A methionine at the end of a helix stands out in the site studied here, on a fumarylacetoacetate hydrolase family protein from Priestia megaterium. A 76-residue minibinder was modelled against this surface. All structures and outcomes were computed, so the effects on binding remain unmeasured predictions.

Target sequence: MLYQLGTATIEGKEKVILYFKEEYIDLERLLARVKPSLKVNSLLEMTKEWTYWTDEITTILKSTSTFVSEELLAQSEINWEAPILYPNKLICIGANYTDHIEEMGKERVIVTPYSFLKPASTTLRGHRKEVALPKTSNMIDWEAELAVVIGKYGKDIKKEDALTYVAGYTLLNDLSDREAVVNSDGLGIDWVVHKAHDGFAPMGPLVTPAQFIPDPQDLKIKLEVNNEIKQDSHTSKMIFTVAEIIEHLSSIMTLEPGDVIATGTPAGAGFGRNEFLKSGDTVIVEIEKLGTLITHIQ

Starting binder: RRRLVQSAKIDSRPREDGKLAIEAEIELNTRSPELALQIALEKLSALFNFPFEEDDFDVDLERRGGDTIVRLKLKN

The predicted pose of the binder on its target:
Amino acid sequence: MLYQLGTATIEGKEKVILYFKEEYIDLERLLARVKPSLKVNSLLEMTKEWTYWTDEITTILKSTSTFVSEELLAQSEINWEAPILYPNKLICIGANYTDHIEEMGKERVIVTPYSFLKPASTTLRGHRKEVALPKTSNMIDWEAELAVVIGKYGKDIKKEDALTYVAGYTLLNDLSDREAVVNSDGLGIDWVVHKAHDGFAPMGPLVTPAQFIPDPQDLKIKLEVNNEIKQDSHTSKMIFTVAEIIEHLSSIMTLEPGDVIATGTPAGAGFGRNEFLKSGDTVIVEIEKLGTLITHIQ
Amino acid sequence: RRRLVQSAKIDSRPREDGKLAIEAEIELNTRSPELALQIALEKLSALFNFPFEEDDFDVDLERRGGDTIVRLKLKN
Repeated sequence: MLYQLGTATIEGKEKVILYFKEEYIDLERLLARVKPSLKVNSLLEMTKEWTYWTDEITTILKSTSTFVSEELLAQSEINWEAPILYPNKLICIGANYTDHIEEMGKERVIVTPYSFLKPASTTLRGHRKEVALPKTSNMIDWEAELAVVIGKYGKDIKKEDALTYVAGYTLLNDLSDREAVVNSDGLGIDWVVHKAHDGFAPMGPLVTPAQFIPDPQDLKIKLEVNNEIKQDSHTSKMIFTVAEIIEHLSSIMTLEPGDVIATGTPAGAGFGRNEFLKSGDTVIVEIEKLGTLITHIQ
Repeated sequence: RRRLVQSAKIDSRPREDGKLAIEAEIELNTRSPELALQIALEKLSALFNFPFEEDDFDVDLERRGGDTIVRLKLKN
């Protein structure tokens, strides 16, 4: 009984959106009719009691034959937000696809995943939102990524148990400023100038509960710019699996419900092709079973 | 005040075999060819998220006043 969950602003209010059988449903209004003792606040809060919420939603959907009109939303009236507002940590993994490594033509073994943070509150953007290009750079490109939403506190998680800590999966575009990296004066990398411009983490629209994605390593991943394919790969090409990433990160820090982990991007980022985003471009990320994420470049 | 990176031109494109052709020219405000090469390799490694080493490239170093120009071409 497949469903997905997202976040939208409807008439100035944050709402949890339930997607089920091709209908978009205001979860709060559904619960008010069918289980008024159960109140929903936000998808972020639901991640803190994820098993409870997924069990309740499953029970409700088994016993609910119809939705009334005041519970239903037209797709055109949904003002999408990023599904989690906001993760305490938006963690990104770099260099995690074999096809990316293969395009360098040099054999290297990556023993430990590279990781960095994006500031959640200013980089996250919902589905179909606009992202402005910074005036300081002409080298902005794209990175389609499978994003993991954590649904359980964990530290020192073993990879054999790691997937039980996942609430679900969503889409992310790890937008990047390559010119800022080229021109920086410091030794090392300034990740903020590279990754943290406003709007540089489009995410969503929907979180697919982990119970509906038994193998996160078996998903097609694709990105198009203006209907031209730029990335076309598969999560089986990850060097460090979702489980291995969770084991690694949790050996360093406590993972918290609502934390988001972007798991890396495949070959085909614009920098390797000398191609960059321009005002007016449309970027579409698609991941099998998860849906599509659309960003408009302003 | 003069910056360390005076100019940087990095060109990358896919070849027919799917591997990248990478060329770089970076002018750095240092007279040390060793430091200039180290900095250039670090920048390329960051940009491509790959631990490049000197032996991965055909290297040319040119001194230009107080600056060093590093030219790198990825070996096939």

Residues numbered up to 76 below belong to the binder, and higher numbers to the target. Initially, the methionine, M104, met L20, F48 and F50, while L47 lay against R178, V181, V182 and F271. Each mutant was built on, and compared with, the template, meaning the best design up to that point.

## Mutant L20M+L47Y

L20M+L47Y left computed binding essentially unchanged, and the template was kept. On the second strand, M20 reproduced the leucine's backbone hydrogen bond to E103 and its packing against E103, M104 and G272. In the helix, Y47 exchanged V181 for M139, suggesting room for a ring but no clear benefit.

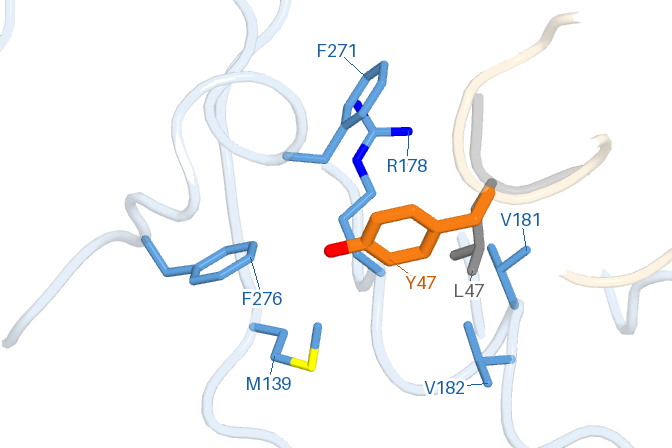
L47Y near target M139, R178, V181, V182 and F271, with the old side chain gray, the new one orange and target residues blue. Throughout, dashed lines are the polar contacts of just the one model drawn; the text goes by what most predictions agree on, which may be fewer bonds.

## Mutant R3V

R3V scored level with the template and was not adopted. This N-terminal loop residue lost its salt bridge to D185 and hydrogen bond to N183, but gained a backbone bond to G186. Neighboring R2 took over the salt bridge, which may have compensated.

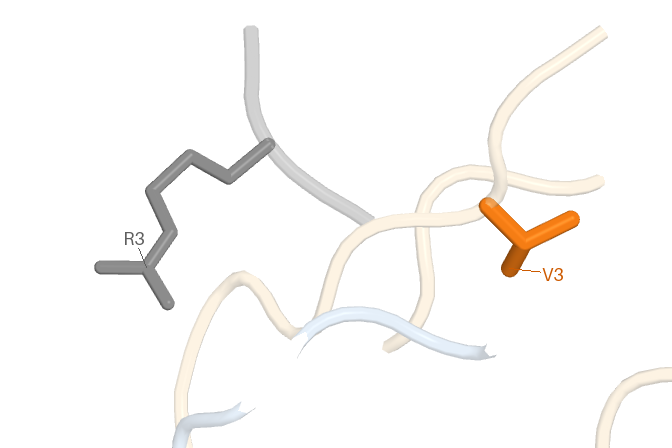
R3V, with the old binder laid onto the new pose and no target residue close enough to draw.

## Mutant E42R+F48Y+N49D

Computed binding went up with E42R+F48Y+N49D, which became the template. In the helix, R42 packed against I189, whereas the glutamate had only grazed G188. Y48 still touched M104 and F271 but lost a backbone bond to H100. In the following loop, N49 had only rested on A95, while D49 added hydrogen bonds to H100 and Y114. These plausibly outweighed repulsion from nearby E143, although no single mutation could be credited.

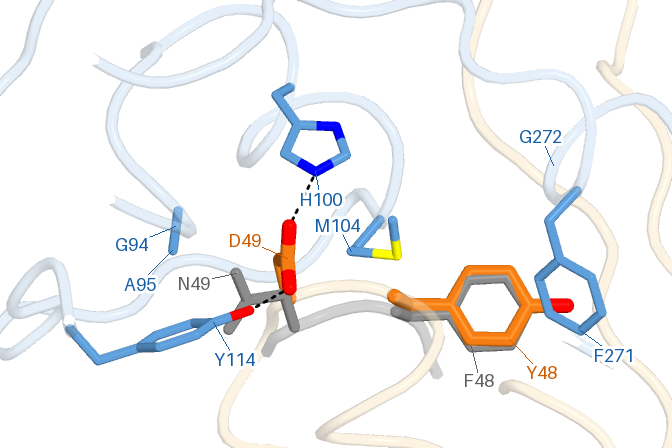
N49D and F48Y among target G94, A95, H100, M104, Y114, F271 and G272.

## Mutant F50L

F50L was superior by the score and was carried forward. The phenylalanine, in the loop after the helix, had touched I101, M104, K106 and R108. Leucine kept the first two and added H100, while L47 and Y48 gained backbone bonds to R178 and H100, respectively. The smaller side chain probably let the end of the binder's helix settle more snugly.

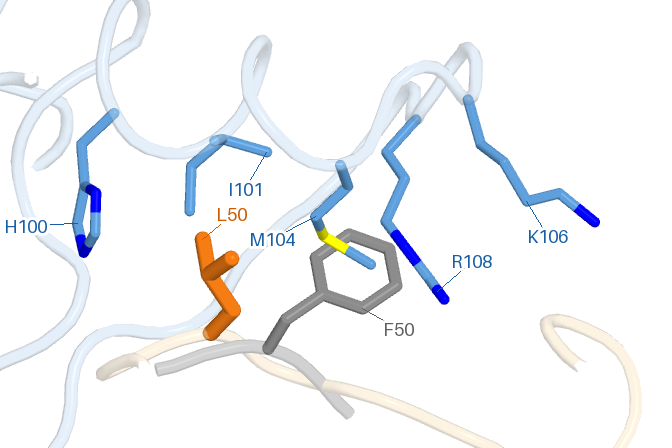
F50L beside target H100, I101, M104, K106 and R108.

## Mutant R3D+L47H+N76H

R3D+L47H+N76H scored far below the template and was discarded. No reliable pose emerged, so only the former contacts offered clues. R3 had paired with D185, which an aspartate would repel, and L47 had occupied a largely nonpolar patch that may suit histidine poorly. N76, at the C-terminus, had bonded to the M104 backbone. Any of these changes could have contributed.

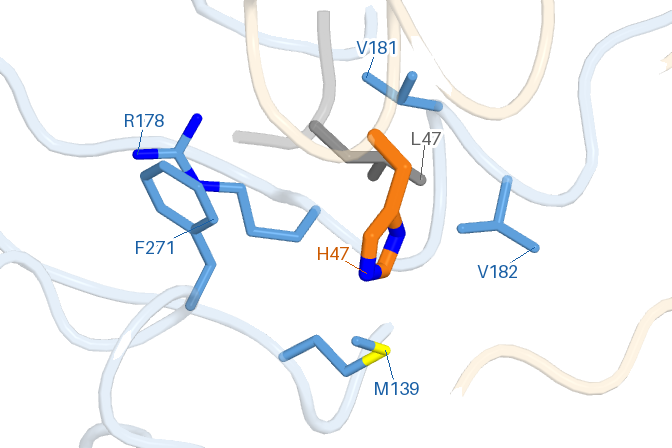
L47H with target M139, R178, V181, V182 and F271.

## Mutant A8V+A46V

A8V+A46V was expected to help binding and became the next template. On the first strand, V8 packed against V182, which the alanine had scarcely reached. In the helix, V46 extended a lone contact with I189 to include V181 and W191. Both valines apparently filled nonpolar gaps, though their shares could not be separated. R13 also gained a backbone bond to G272, while R3 lost its salt bridge.

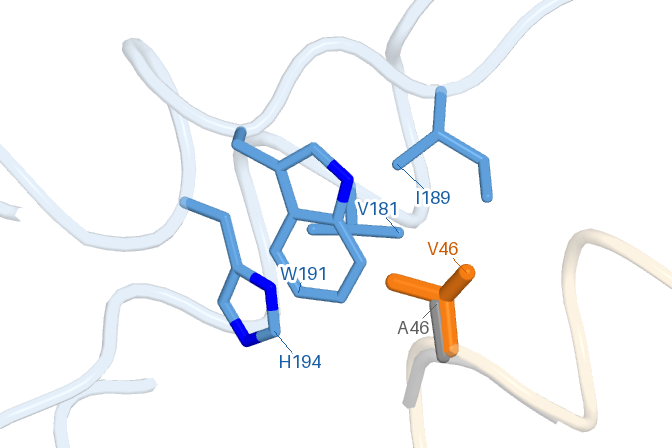
A46V facing target V181, I189, W191 and H194.

## Mutant R31D+K75R

R31D+K75R made no appreciable difference to computed binding, so the template stood. Loop position 31 had no persistent target contact with either charge, and R75 merely brushed M104. Both seemed too peripheral to matter much.

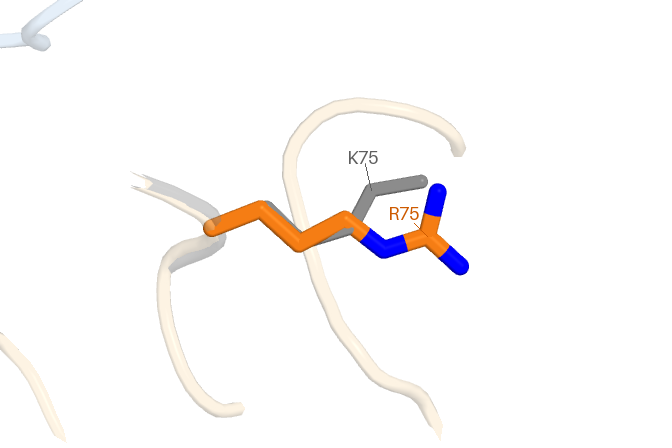
K75R, with no target residue near enough to be shown.

## Mutant L20N

With L20N, computed binding went down sharply, and the mutation was rejected. Asparagine preserved the backbone bond to E103 but lost the leucine's packing on E103 and G272. Nearby, the R13–G272 bond and P14–R273 contact disappeared. Since methionine had been tolerated in an earlier double mutant, this position appeared to need a sizeable nonpolar side chain.

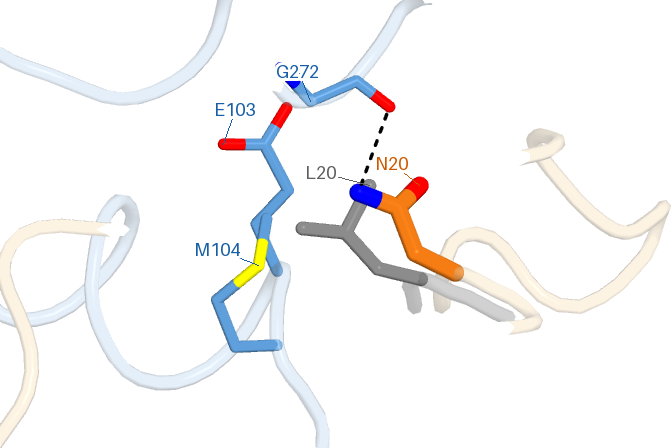
L20N next to target E103, M104 and G272.

## Mutant S12L+P51H

S12L+P51H was greatly inferior by the score and was dropped. The complex could not be modelled with confidence. In the template, S12 on the first strand had hydrogen-bonded to the G272 backbone, which a leucine side chain cannot do. P51 had packed on I101 and M104 and may also have stiffened its loop. Either loss might explain the result.

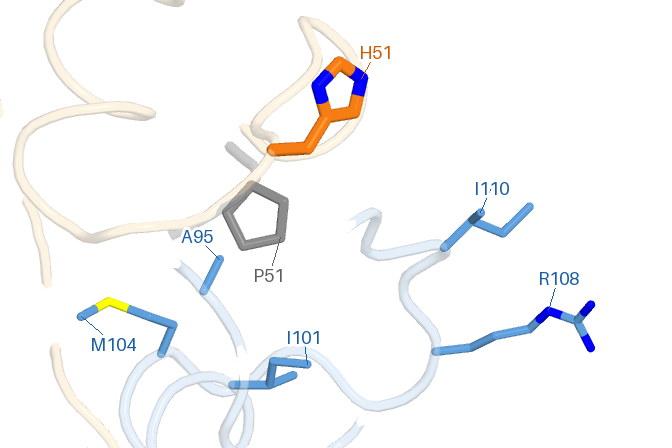
P51H near target A95, I101, M104, R108 and I110.

## Mutant E53D

E53D was predicted to neither help nor hurt, and it was not retained. Although E53 had paired with R108 in the starting design, this loop residue no longer held a lasting contact. The shorter aspartate made none either.

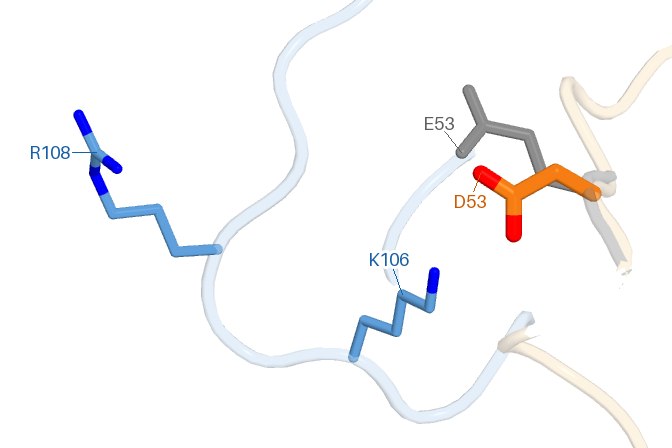
E53D with target K106 and R108.

## Mutant K75R

K75R alone scored on a par with the template, which remained in place. The lysine had no stable partner, and arginine again only skimmed M104, apparently too lightly to count.

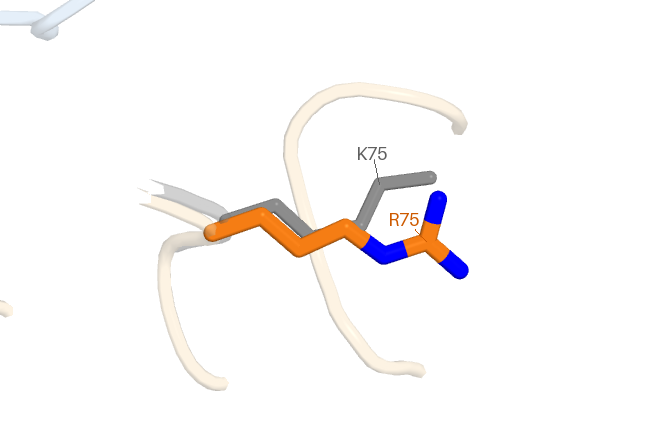
K75R, without any target residue in drawing range.

## Mutant G18A+F52L

Computed binding held steady with G18A+F52L, and neither mutation was kept. On the second strand, A18 added a faint touch on R273 to the glycine's marginal contact with E103. In the loop, L52 packed on M104 as phenylalanine had, so that contact did not seem to require a ring.

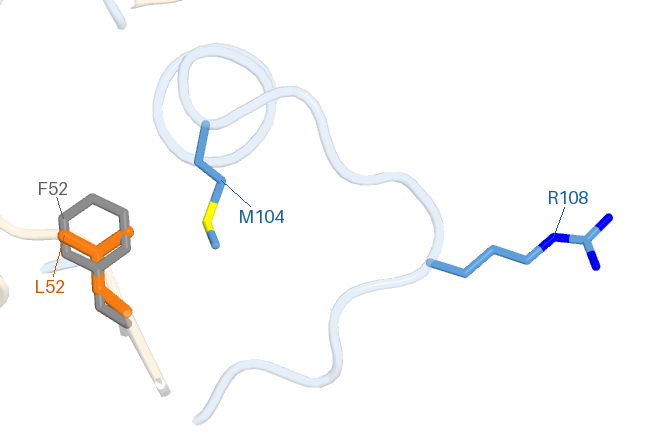
F52L beside target M104 and R108.

## Mutant V8M+D56I

V8M+D56I was expected to hurt binding severely and was set aside. M8 still met V182, but I56, although touching K106, could not maintain the aspartate's salt bridge to it. L4 also lost its packing on G186 and L187, and R13 its bond to G272. The missing charge, crowding by methionine, or both may have been responsible.

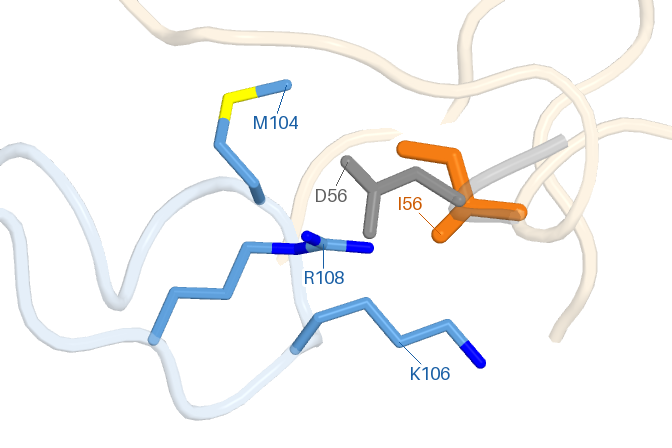
D56I near target M104, K106 and R108.

## Mutant R13A+D49G

R13A+D49G scored below the template and went no further. On the first strand, A13 retained the backbone bond to G272. G49 kept its backbone bond to H100 but lost the aspartate's packing and its hydrogen bonds to A95, H100 and Y114. That polar network was the likelier cause, though the mutations were not tested separately.

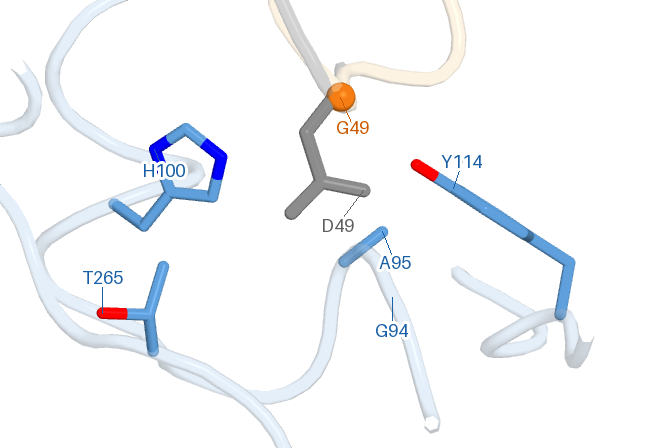
D49G among target G94, A95, H100, Y114 and T265.

## Mutant G18V+R42W

Computed binding went far down for G18V+R42W, leaving the template unchanged. V18, like glycine, hardly touched E103, while W42 kept the arginine's contact with I189 and added G188. R13 lost its bond to G272, but so it had in E53D without penalty. The contacts therefore did not explain the decline.

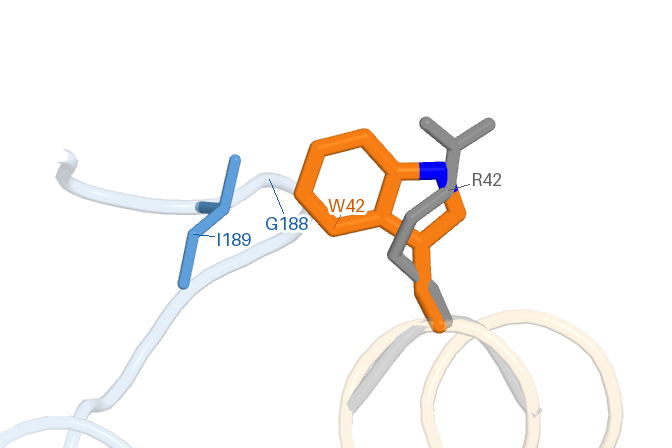
R42W against target G188 and I189.

## Mutant L74F

L74F proved inferior by the score and was not taken up. On the fourth strand, phenylalanine kept the leucine's contact with M104 and added K106. However, S12 switched its bond from G272 to F271, R13 lost its bond to G272, and K19 left G105. The larger ring may have nudged the binder's strands out of position.

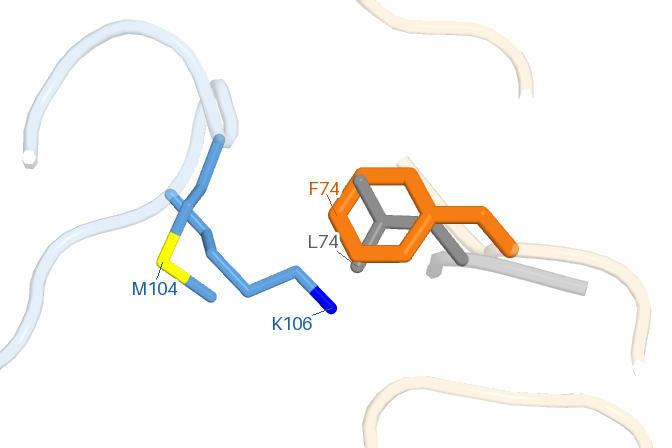
L74F beside target M104 and K106.

## The best design and the target's preferences

The best design carried A8V+E42R+A46V+F48Y+N49D+F50L. It scored far above the starting binder, and its interface was predicted with confidence.

Final binder: RRRLVQSVKIDSRPREDGKLAIEAEIELNTRSPELALQIALRKLSVLYDLPFEEDDFDVDLERRGGDTIVRLKLKN

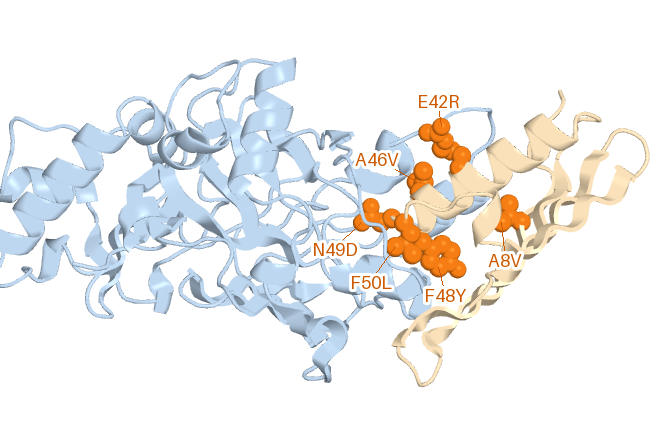
The final complex, with the target pale blue, the binder pale orange and side chains that differ from the start as orange spheres.

The predictions favored nonpolar side chains of moderate size on two target surfaces. Around I101, E103 and M104, leucine was preferred to phenylalanine at binder positions 50 and 74, and to asparagine at 20. Around V181, V182, I189, W191 and F271, the favored set was valine at 8 and 46, leucine at 47 and an aromatic ring at 48.

Polar contacts complemented this packing in the models: D49 with H100 and Y114, D56 with K106, S12 with G272, and K43 with the backbone of V181, V182 and S184. The predictions argued most directly against asparagine at 20 and rings at 50 or 74. On evidence from combined mutations only, they also discouraged removing the aspartates at 49 and 56, replacing S12 and P51, adding bulk at 18 and 42, or pairing an acid at 3 with histidines at 47 and 76.